# Reading a minibinder interface on a mycobacterial EthD domain protein

An arginine stands among the leucines of a largely helical surface on our target, an EthD domain-containing protein from Mycobacterium. Aspartates and exposed loop backbone lie nearby. We begin with a helical minibinder of 78 residues. All structures and outcomes here come from computation, and none has been measured in a laboratory.

Target: MAGKGIFLVVSRPTSPEDDVEFNRWYNEHHVPDSLLLPGFVRARRFRLAKEQLLPERATAPGFEYVTIYEIDDVDLVPDARALLPRLMGVSAQFFTDALDRDTMRAFVFEQVADIDEPTVLPDGVAALADVPSPSSP

Starting binder: SKEEIKKEMLKEFEKVMEKFRKDPEDFDSAYELLERIRKKALKKHGGSKFVKEVAYKLFLALLKAYKEFKKEKRKKKQ

A model of the two together, with the target as the first chain:
């Protein structure tokens, strides 16, 4: 049975001055190339937001960016792992010093649930929360 | 010329893909052949940046073919 997962990479530019080059390299070379690895199907990149939902749990993170690759079959991770050095080798001419490799961390996670439905409210309570529908033009 | 280099490498790449299609599980054999083509072209053309760019794209093509093979193998297993 094929299990879905993600490859999660936390990273940061070597310095604030390297931010533009860091993102250019990720967006134009590293991520698109990595999406050719077996099992990798989509990637999304995120910058640490100014506003944190739990600020006291977000101190000193050690990274500024997260790249999340969706994996449609984690059983392919060994294949992707074997291919990654070759991919990096042929891509070496595009490599940038803007990535802080000393602090980069990367993890594969298996999906344990897929939840997209909010809590179901009782009918009486749900009626209190109703918002009138917009009128037709 | 760049066009001659590209045509030469693409012609040799057809052999890489032929080898890959005969045994897609053996990516390493196809990769080794591609590496020989890359090294030969680099030696012939003095470490040309253009040769490196063509070799990079040919590797991506081989990798994409392997990815599709593994995807199709997964579908049959389901």
């Amino acid at each position: 049975m094929a299990g879905k997962g993600i490859f999660l990479v936390v990273s940061r530019p070597t310095s604030p001055e390297d931010d533009v080059e860091f993102n250019r390299w990720y967006n134009e070379h590293h991520v698109p190339d990595s999406l050719l690895l077996p099992g990798f199907v989509r990637a999304r990149r995120f910058r640490l937001a100014k506003e944190q939902l739990l600020p006291e749990r977000a101190t000193a993170p050690g990274f500024e960016y997260v790249t999340i690759y969706e994996i449609d079959d984690v059983d392919l991770v060994p294949d992707a792992r074997a291919l990654l050095p070759r991919l990096m080798g042929v891509s070496a001419q595009f490599f940038t010093d803007a990535l802080d490799r000393d602090t980069m961390r990367a993890f594969v996670f298996e999906q344990v649930a897929d939840i997209d439905e909010p809590t179901v409210l009782p009918d009486g309570v749900a009626a209190l929360a109703d918002v009138p529908s917009p009128s037709s033009p | 010329s760049k066009e001659e280099i590209k045509k030469e490498m693409l012609k040799e790449f057809e052999k890489v893909m032929e080898k890959f299609r005969k045994d897609p599980e053996d990516f390493d054999s196809a990769y080794e052949l591609l590496e020989r083509i890359r090294k030969k072209a680099l030696k012939k053309h003095g470490g040309s940046k253009f040769v490196k760019e063509v070799a990079y794209k040919l590797f991506l093509a081989l990798l994409k073919a392997y990815k599709e093979f593994k995807k199709e193998k997964r579908k049959k297993k389901q």

The binder's second helix meets the target's L83 and that arginine, R86, while its third helix stretches from the target's F94, across L36, to D73. Each candidate mutates the reference, meaning the best design so far, and is compared with it.

## F59->W/Q78->E

Q: What happens with a larger ring at binder position 59 and an acid at the end of the chain?

A: The pair is predicted to diminish binding sharply. F59 rests against the target's R86, L87 and V90, whereas Q78 has no lasting contact. Tryptophan may be too bulky here, but the candidate cannot be placed reliably on the target, so the cause is uncertain.

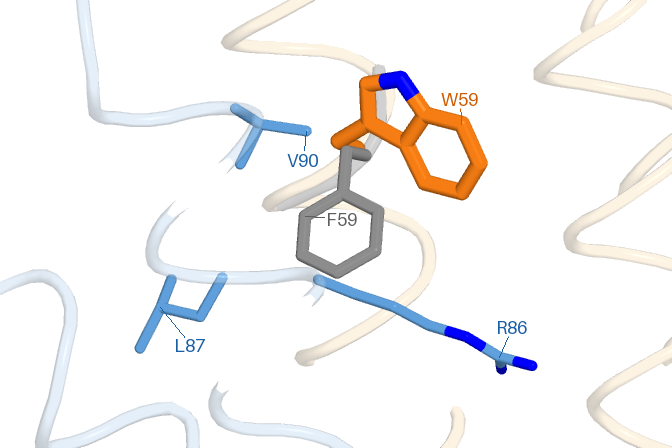
F59->W beside target R86, L87 and V90, with the old side chain gray, the new one orange and target residues blue. Here and below, any dashes link polar atoms that lie close in one sampled model; the discussion ignores those that don't recur across predictions.

## Y31->W

Q: How does tryptophan fare at position 31?

A: It is predicted to boost binding. Y31 lies against the target's R86, and W31 reaches V90 too, plausibly because its broader ring covers more nonpolar surface. Nearby contacts shift, with binder L63 gaining target L83 and binder F59 losing R86 and L87. This candidate becomes the reference.

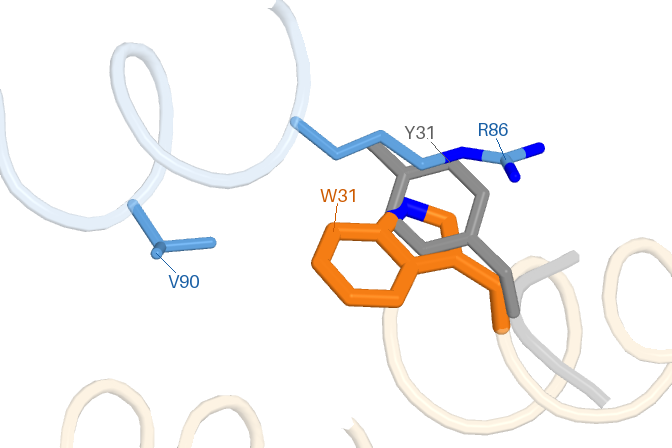
Y31->W with target R86 and V90.

## Y56->V/F59->R

Q: Suppose we replace these rings on the third helix with valine and arginine?

A: Binding is predicted to diminish greatly. Y56 hydrogen-bonds to the target's D33 and leans on F94, while V56 meets only Q93. R59 still touches target V90, but brings charge to a largely nonpolar patch. Either mutation could be responsible.

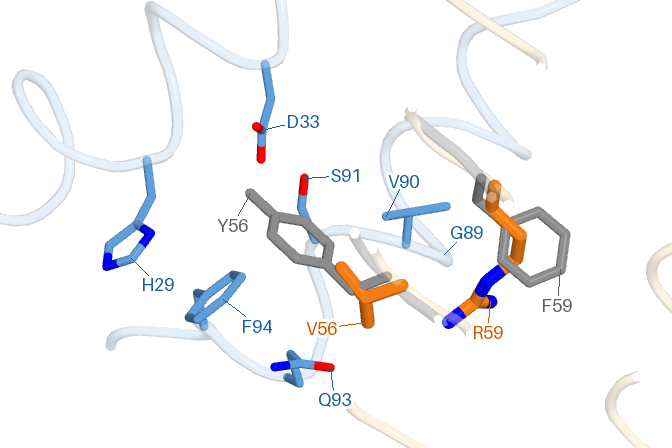
Y56->V/F59->R near target D33, V90, Q93 and F94.

## Y56->Q/R74->N

Q: What about polar amides at these positions?

A: Together they are predicted to diminish binding. Q56 keeps contact with the target's F94 but loses D33. At position 74, a salt bridge to target D73 becomes a hydrogen bond. This candidate alone cannot separate the effects.

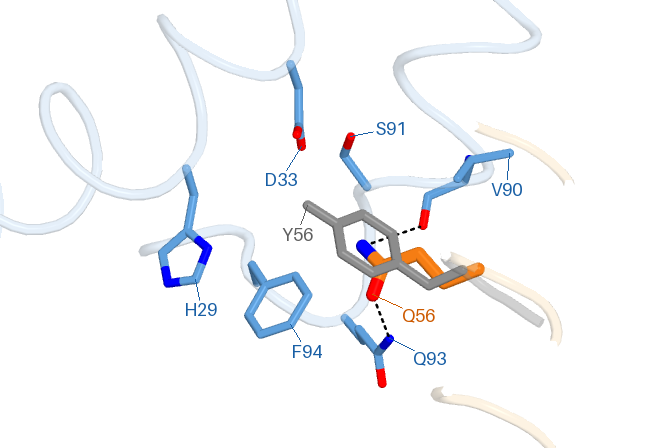
Y56->Q near target D33 and F94.

## E53->N

Q: Does exchanging this glutamate for asparagine matter?

A: Yes, the mutation is predicted to boost binding. E53 has no persistent partner, and N53 only grazes the target's Q93 and F94, so contacts explain little. Shedding negative charge near an acidic target may help. We carry N53 forward.

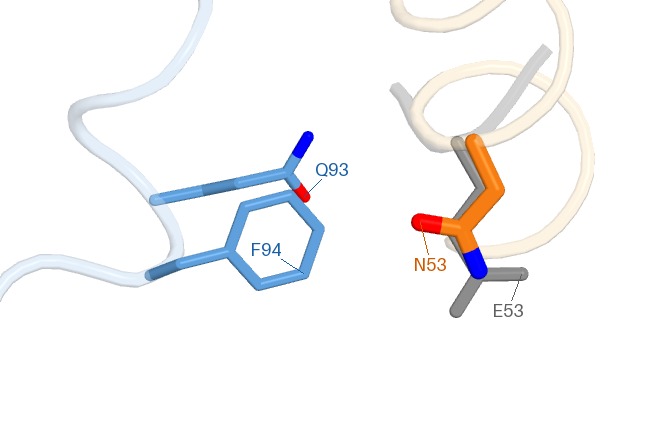
E53->N beside target Q93 and F94.

## K70->E

Q: What follows from reversing the charge at position 70?

A: The reversal is predicted to diminish binding. K70 lies along the target's L76 and forms a salt bridge with D79. E70 instead sets acid beside acid, probably replacing attraction with repulsion.

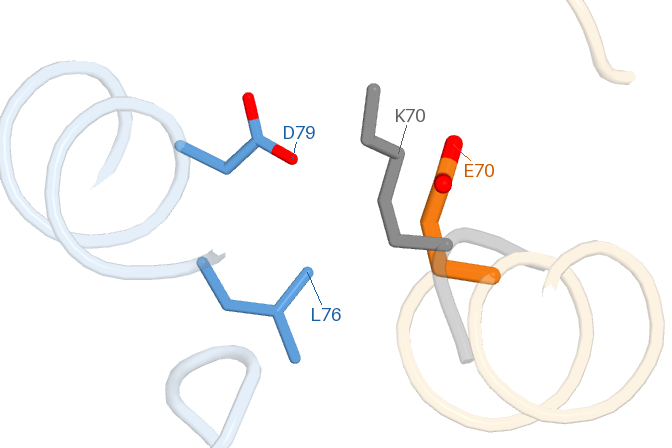
K70->E with target L76 and D79.

## R74->N

Q: What does this asparagine do by itself?

A: Predicted binding is about unchanged, and the reference stays. R74's salt bridges to the target's D73 and D75 give way to a hydrogen bond with D73, which binder Q78 now also bonds. This suggests that Y56->Q caused the loss in the earlier pairing, although the reference has since changed.

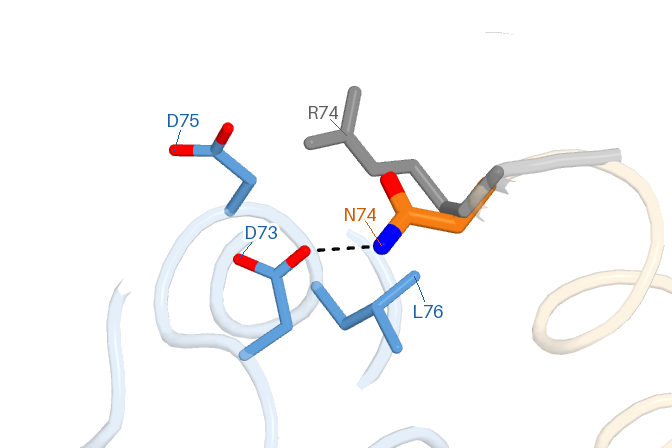
R74->N with target D73, D75 and L76.

## F69->Y

Q: And if we add a hydroxyl to this ring?

A: Binding is predicted to stay much the same. Neither ring engages the target consistently, so the hydroxyl probably has little to act on. We keep F69.

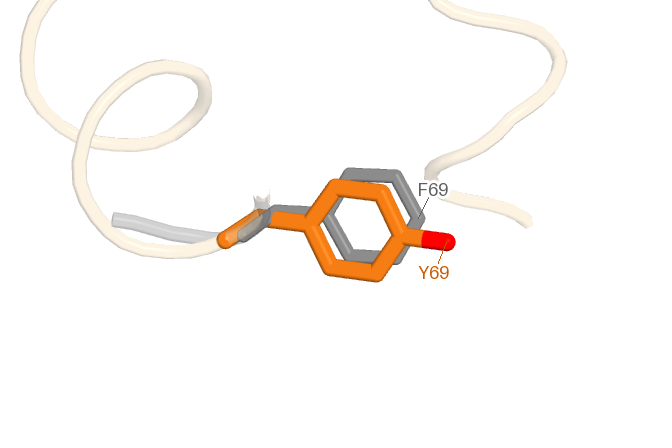
F69->Y, with no target residue close enough to draw.

## L34->F/Y56->H

Q: How does a new ring at position 34 combine with a smaller one at 56?

A: The combination is predicted to boost binding. L34 has no regular partner, but F34 reaches the target's V90. H56 preserves the hydrogen bond to target D33 and touches S91 and F94. Binder K52 and N53 also gain hydrogen bonds to target Q93, the former through backbone. A smaller ring may let the helix settle closer, but neither mutation can claim the credit alone. Both enter the reference.

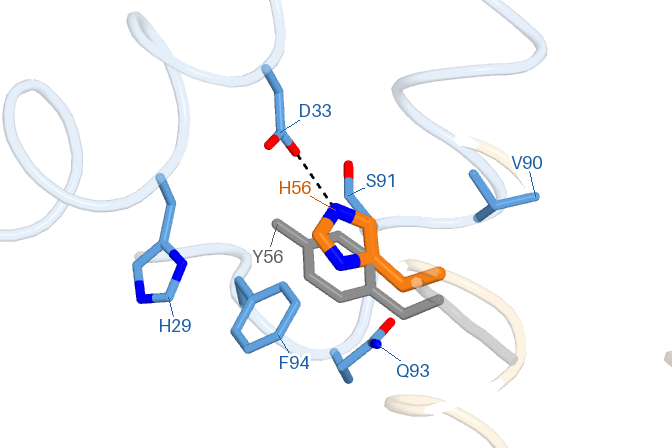
Y56->H among target D33, S91, Q93 and F94.

## F27->Q/R38->Y

Q: What if the second helix gives up a ring here and gains one farther along?

A: This candidate is predicted to diminish binding. F27 sits against the target's L83, whereas Q27 merely skims D79, A82 and L83. Y38 only brushes target V90, which R38 contacts properly, and binder W31 loses V90 as well. Looser packing along this helix is a likely explanation.

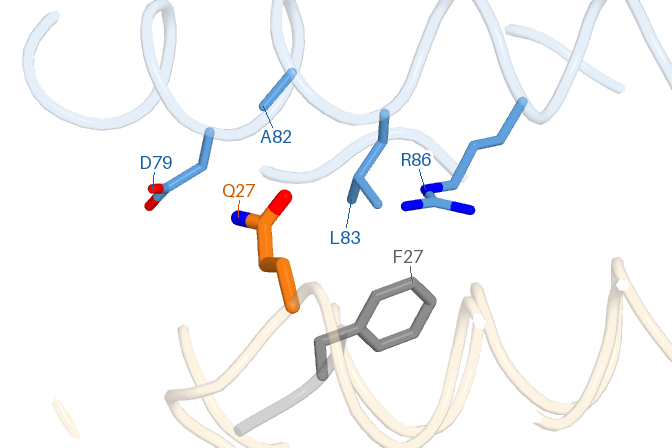
F27->Q near target D79, A82, L83 and R86.

## F27->L/R74->E

Q: Where do leucine at 27 and glutamate at 74 leave us?

A: They are predicted to diminish binding. L27 still meets the target's L83, but E74 replaces the salt bridge to target D73 with like charges in close quarters. Repulsion is plausible, though the smaller leucine may contribute.

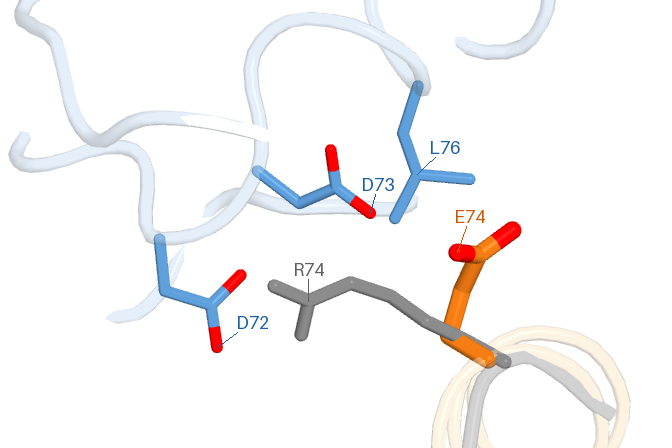
R74->E near target D72, D73 and L76.

## K67->P

Q: What does proline do at position 67?

A: It is predicted to diminish binding severely. K67 hydrogen-bonds to the backbone of the target's L35 and F40 and lies across L36 and L37. P67 keeps none of this, and binder K64, K70 and R74 lose contacts too. Proline lacks the amino group that suits backbone carbonyls, and it may also distort the helix.

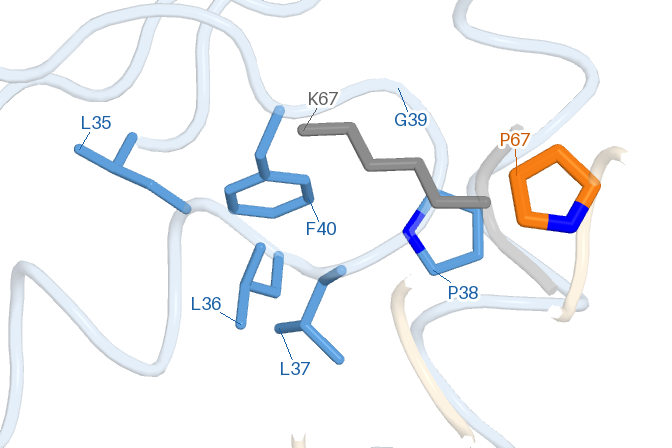
K67->P beside the target stretch from L35 to F40.

## N53->E/H56->Y

Q: What if we restore the starting residues here, while keeping F34?

A: Going back is predicted to diminish binding. Y56 still bonds to the target's D33 and touches S91 and F94, but E53 lacks N53's hydrogen bond to target Q93. Since position 53 already matters alone, we cannot conclude that histidine beats tyrosine.

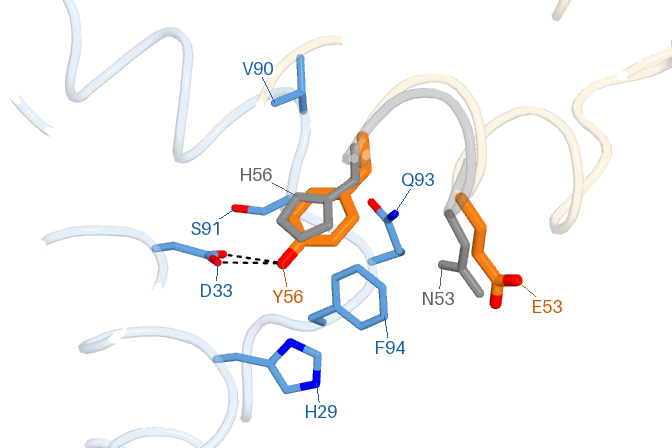
N53->E/H56->Y near target D33, S91, Q93 and F94.

## F27->V

Q: How does a small hydrophobic residue serve at position 27?

A: Valine is predicted to diminish binding. It loses F27's contact with the target's L83, apparently for lack of reach, and binder W31 slips off target V90. With no accompanying mutation, this is our clearest evidence about position 27.

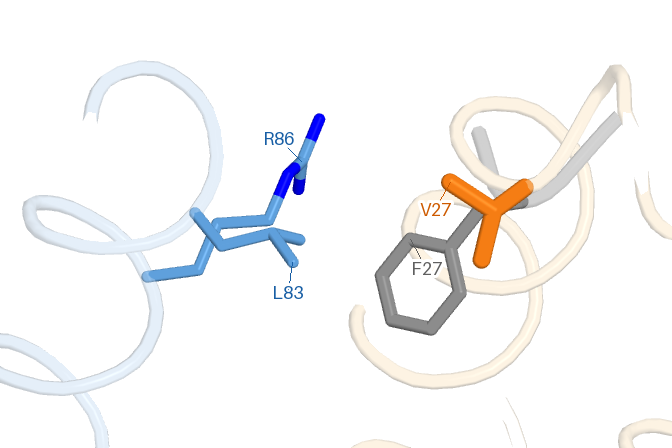
F27->V with target L83 and R86.

## D26->N

Q: Does neutralizing this loop aspartate make a difference?

A: No appreciable change in binding is predicted. Neither D26 nor N26 holds a contact with the target, so removing negative charge evidently does not help everywhere. The reference keeps D26.

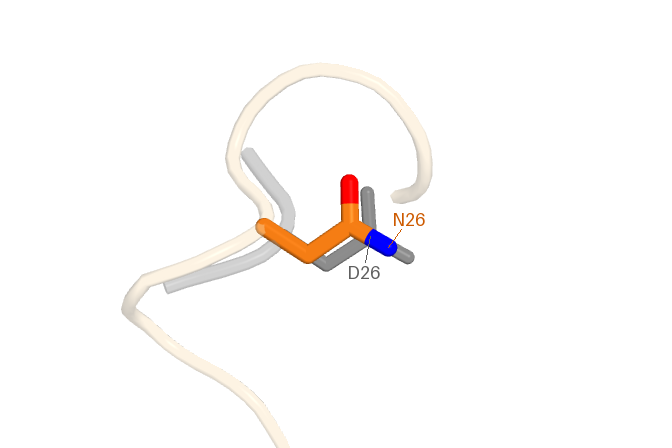
D26->N, with no target residue near enough to show.

## N53->Y/R74->H

Q: What comes of putting rings at these positions?

A: The result is predicted to diminish binding. Y53 only glances off the target's Q93 and F94, and the hydrogen bonds from binder positions 52 and 53 to Q93 disappear. H74 trades the salt bridge with target D73 for a hydrogen bond. Asparagine makes a similar trade without cost, so position 53 is the likelier cause.

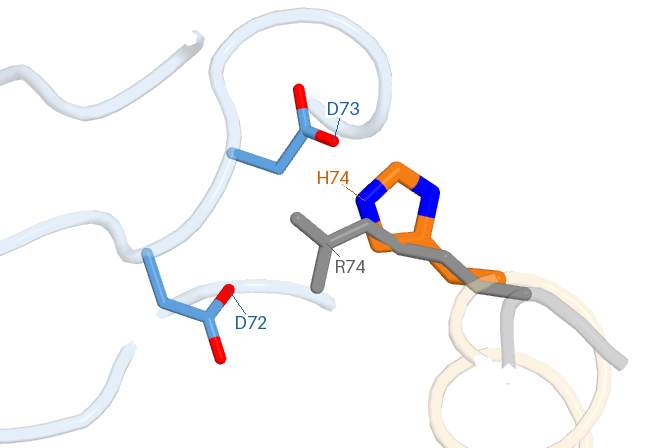
R74->H with target D72 and D73.

## D28->Q

Q: What happens when an amide replaces the acid at position 28?

A: The mutation is predicted to diminish binding. D28 forms a salt bridge with the target's R86, while Q28 offers only a hydrogen bond. The arginine seems to prefer an opposite charge.

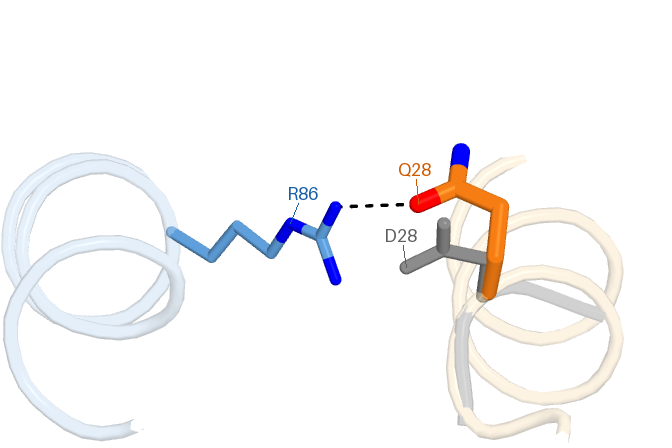
D28->Q with target R86.

## Y66->I/K67->F

Q: How does the binder fare with nonpolar residues at these neighboring positions?

A: Binding is predicted to diminish drastically. In the reference, Y66 spans the target's P38 and L83, and K67 bonds to target backbone. Isoleucine is shorter than tyrosine, and phenylalanine cannot donate those hydrogen bonds. However, no trustworthy bound arrangement emerges, so we cannot apportion the loss.

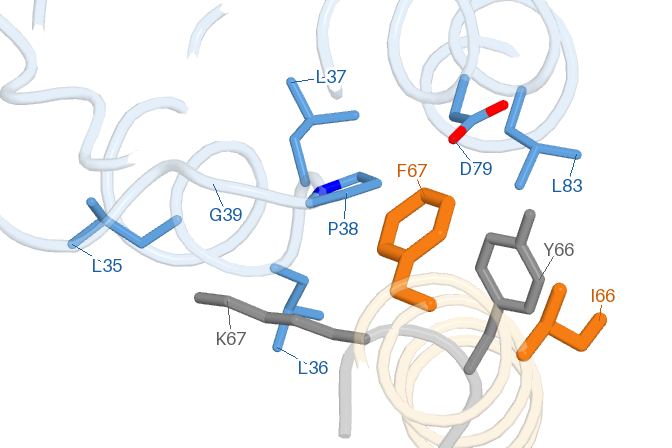
Y66->I/K67->F near target L35, L36, P38 and L83.

## What this target wants from a binder

The best design carries Y31->W, L34->F, E53->N and Y56->H. It has a confidently modelled interface and is predicted to bind far better than the starting binder.

Final binder: SKEEIKKEMLKEFEKVMEKFRKDPEDFDSAWELFERIRKKALKKHGGSKFVKNVAHKLFLALLKAYKEFKKEKRKKKQ

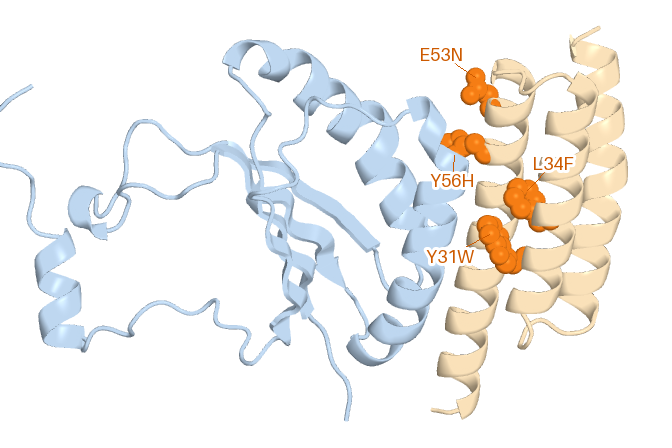
The final complex, with the target pale blue, the binder pale orange and side chains that differ from the start as orange spheres.

The predictions favor broad nonpolar cover over the target's L83, L87 and V90, supplied by binder F27, W31, F34 and F59. Binder L60 and L63 meet target L36, and binder Y66 covers target P38, though the evidence for these and for F34 and F59 comes from contacts or paired mutations.

Around that patch, the predictions favor matched polar partners: binder D28 for target R86, binder K70 for target D79, and binder K67 for the backbone of target L35 and F40. Asparagine suits position 53 beside target Q93, and position 56 appears to need a ring that can hydrogen-bond to target D33. Position 74 accepts arginine or asparagine, while positions 26 and 69 tolerate the conservative mutations tried.

The predictions argue against a small residue at 27, a neutral one at 28, proline at 67, and acids at 53 or 70. Less certainly, they also disfavor an acid at 74, and extra bulk or charge at 59.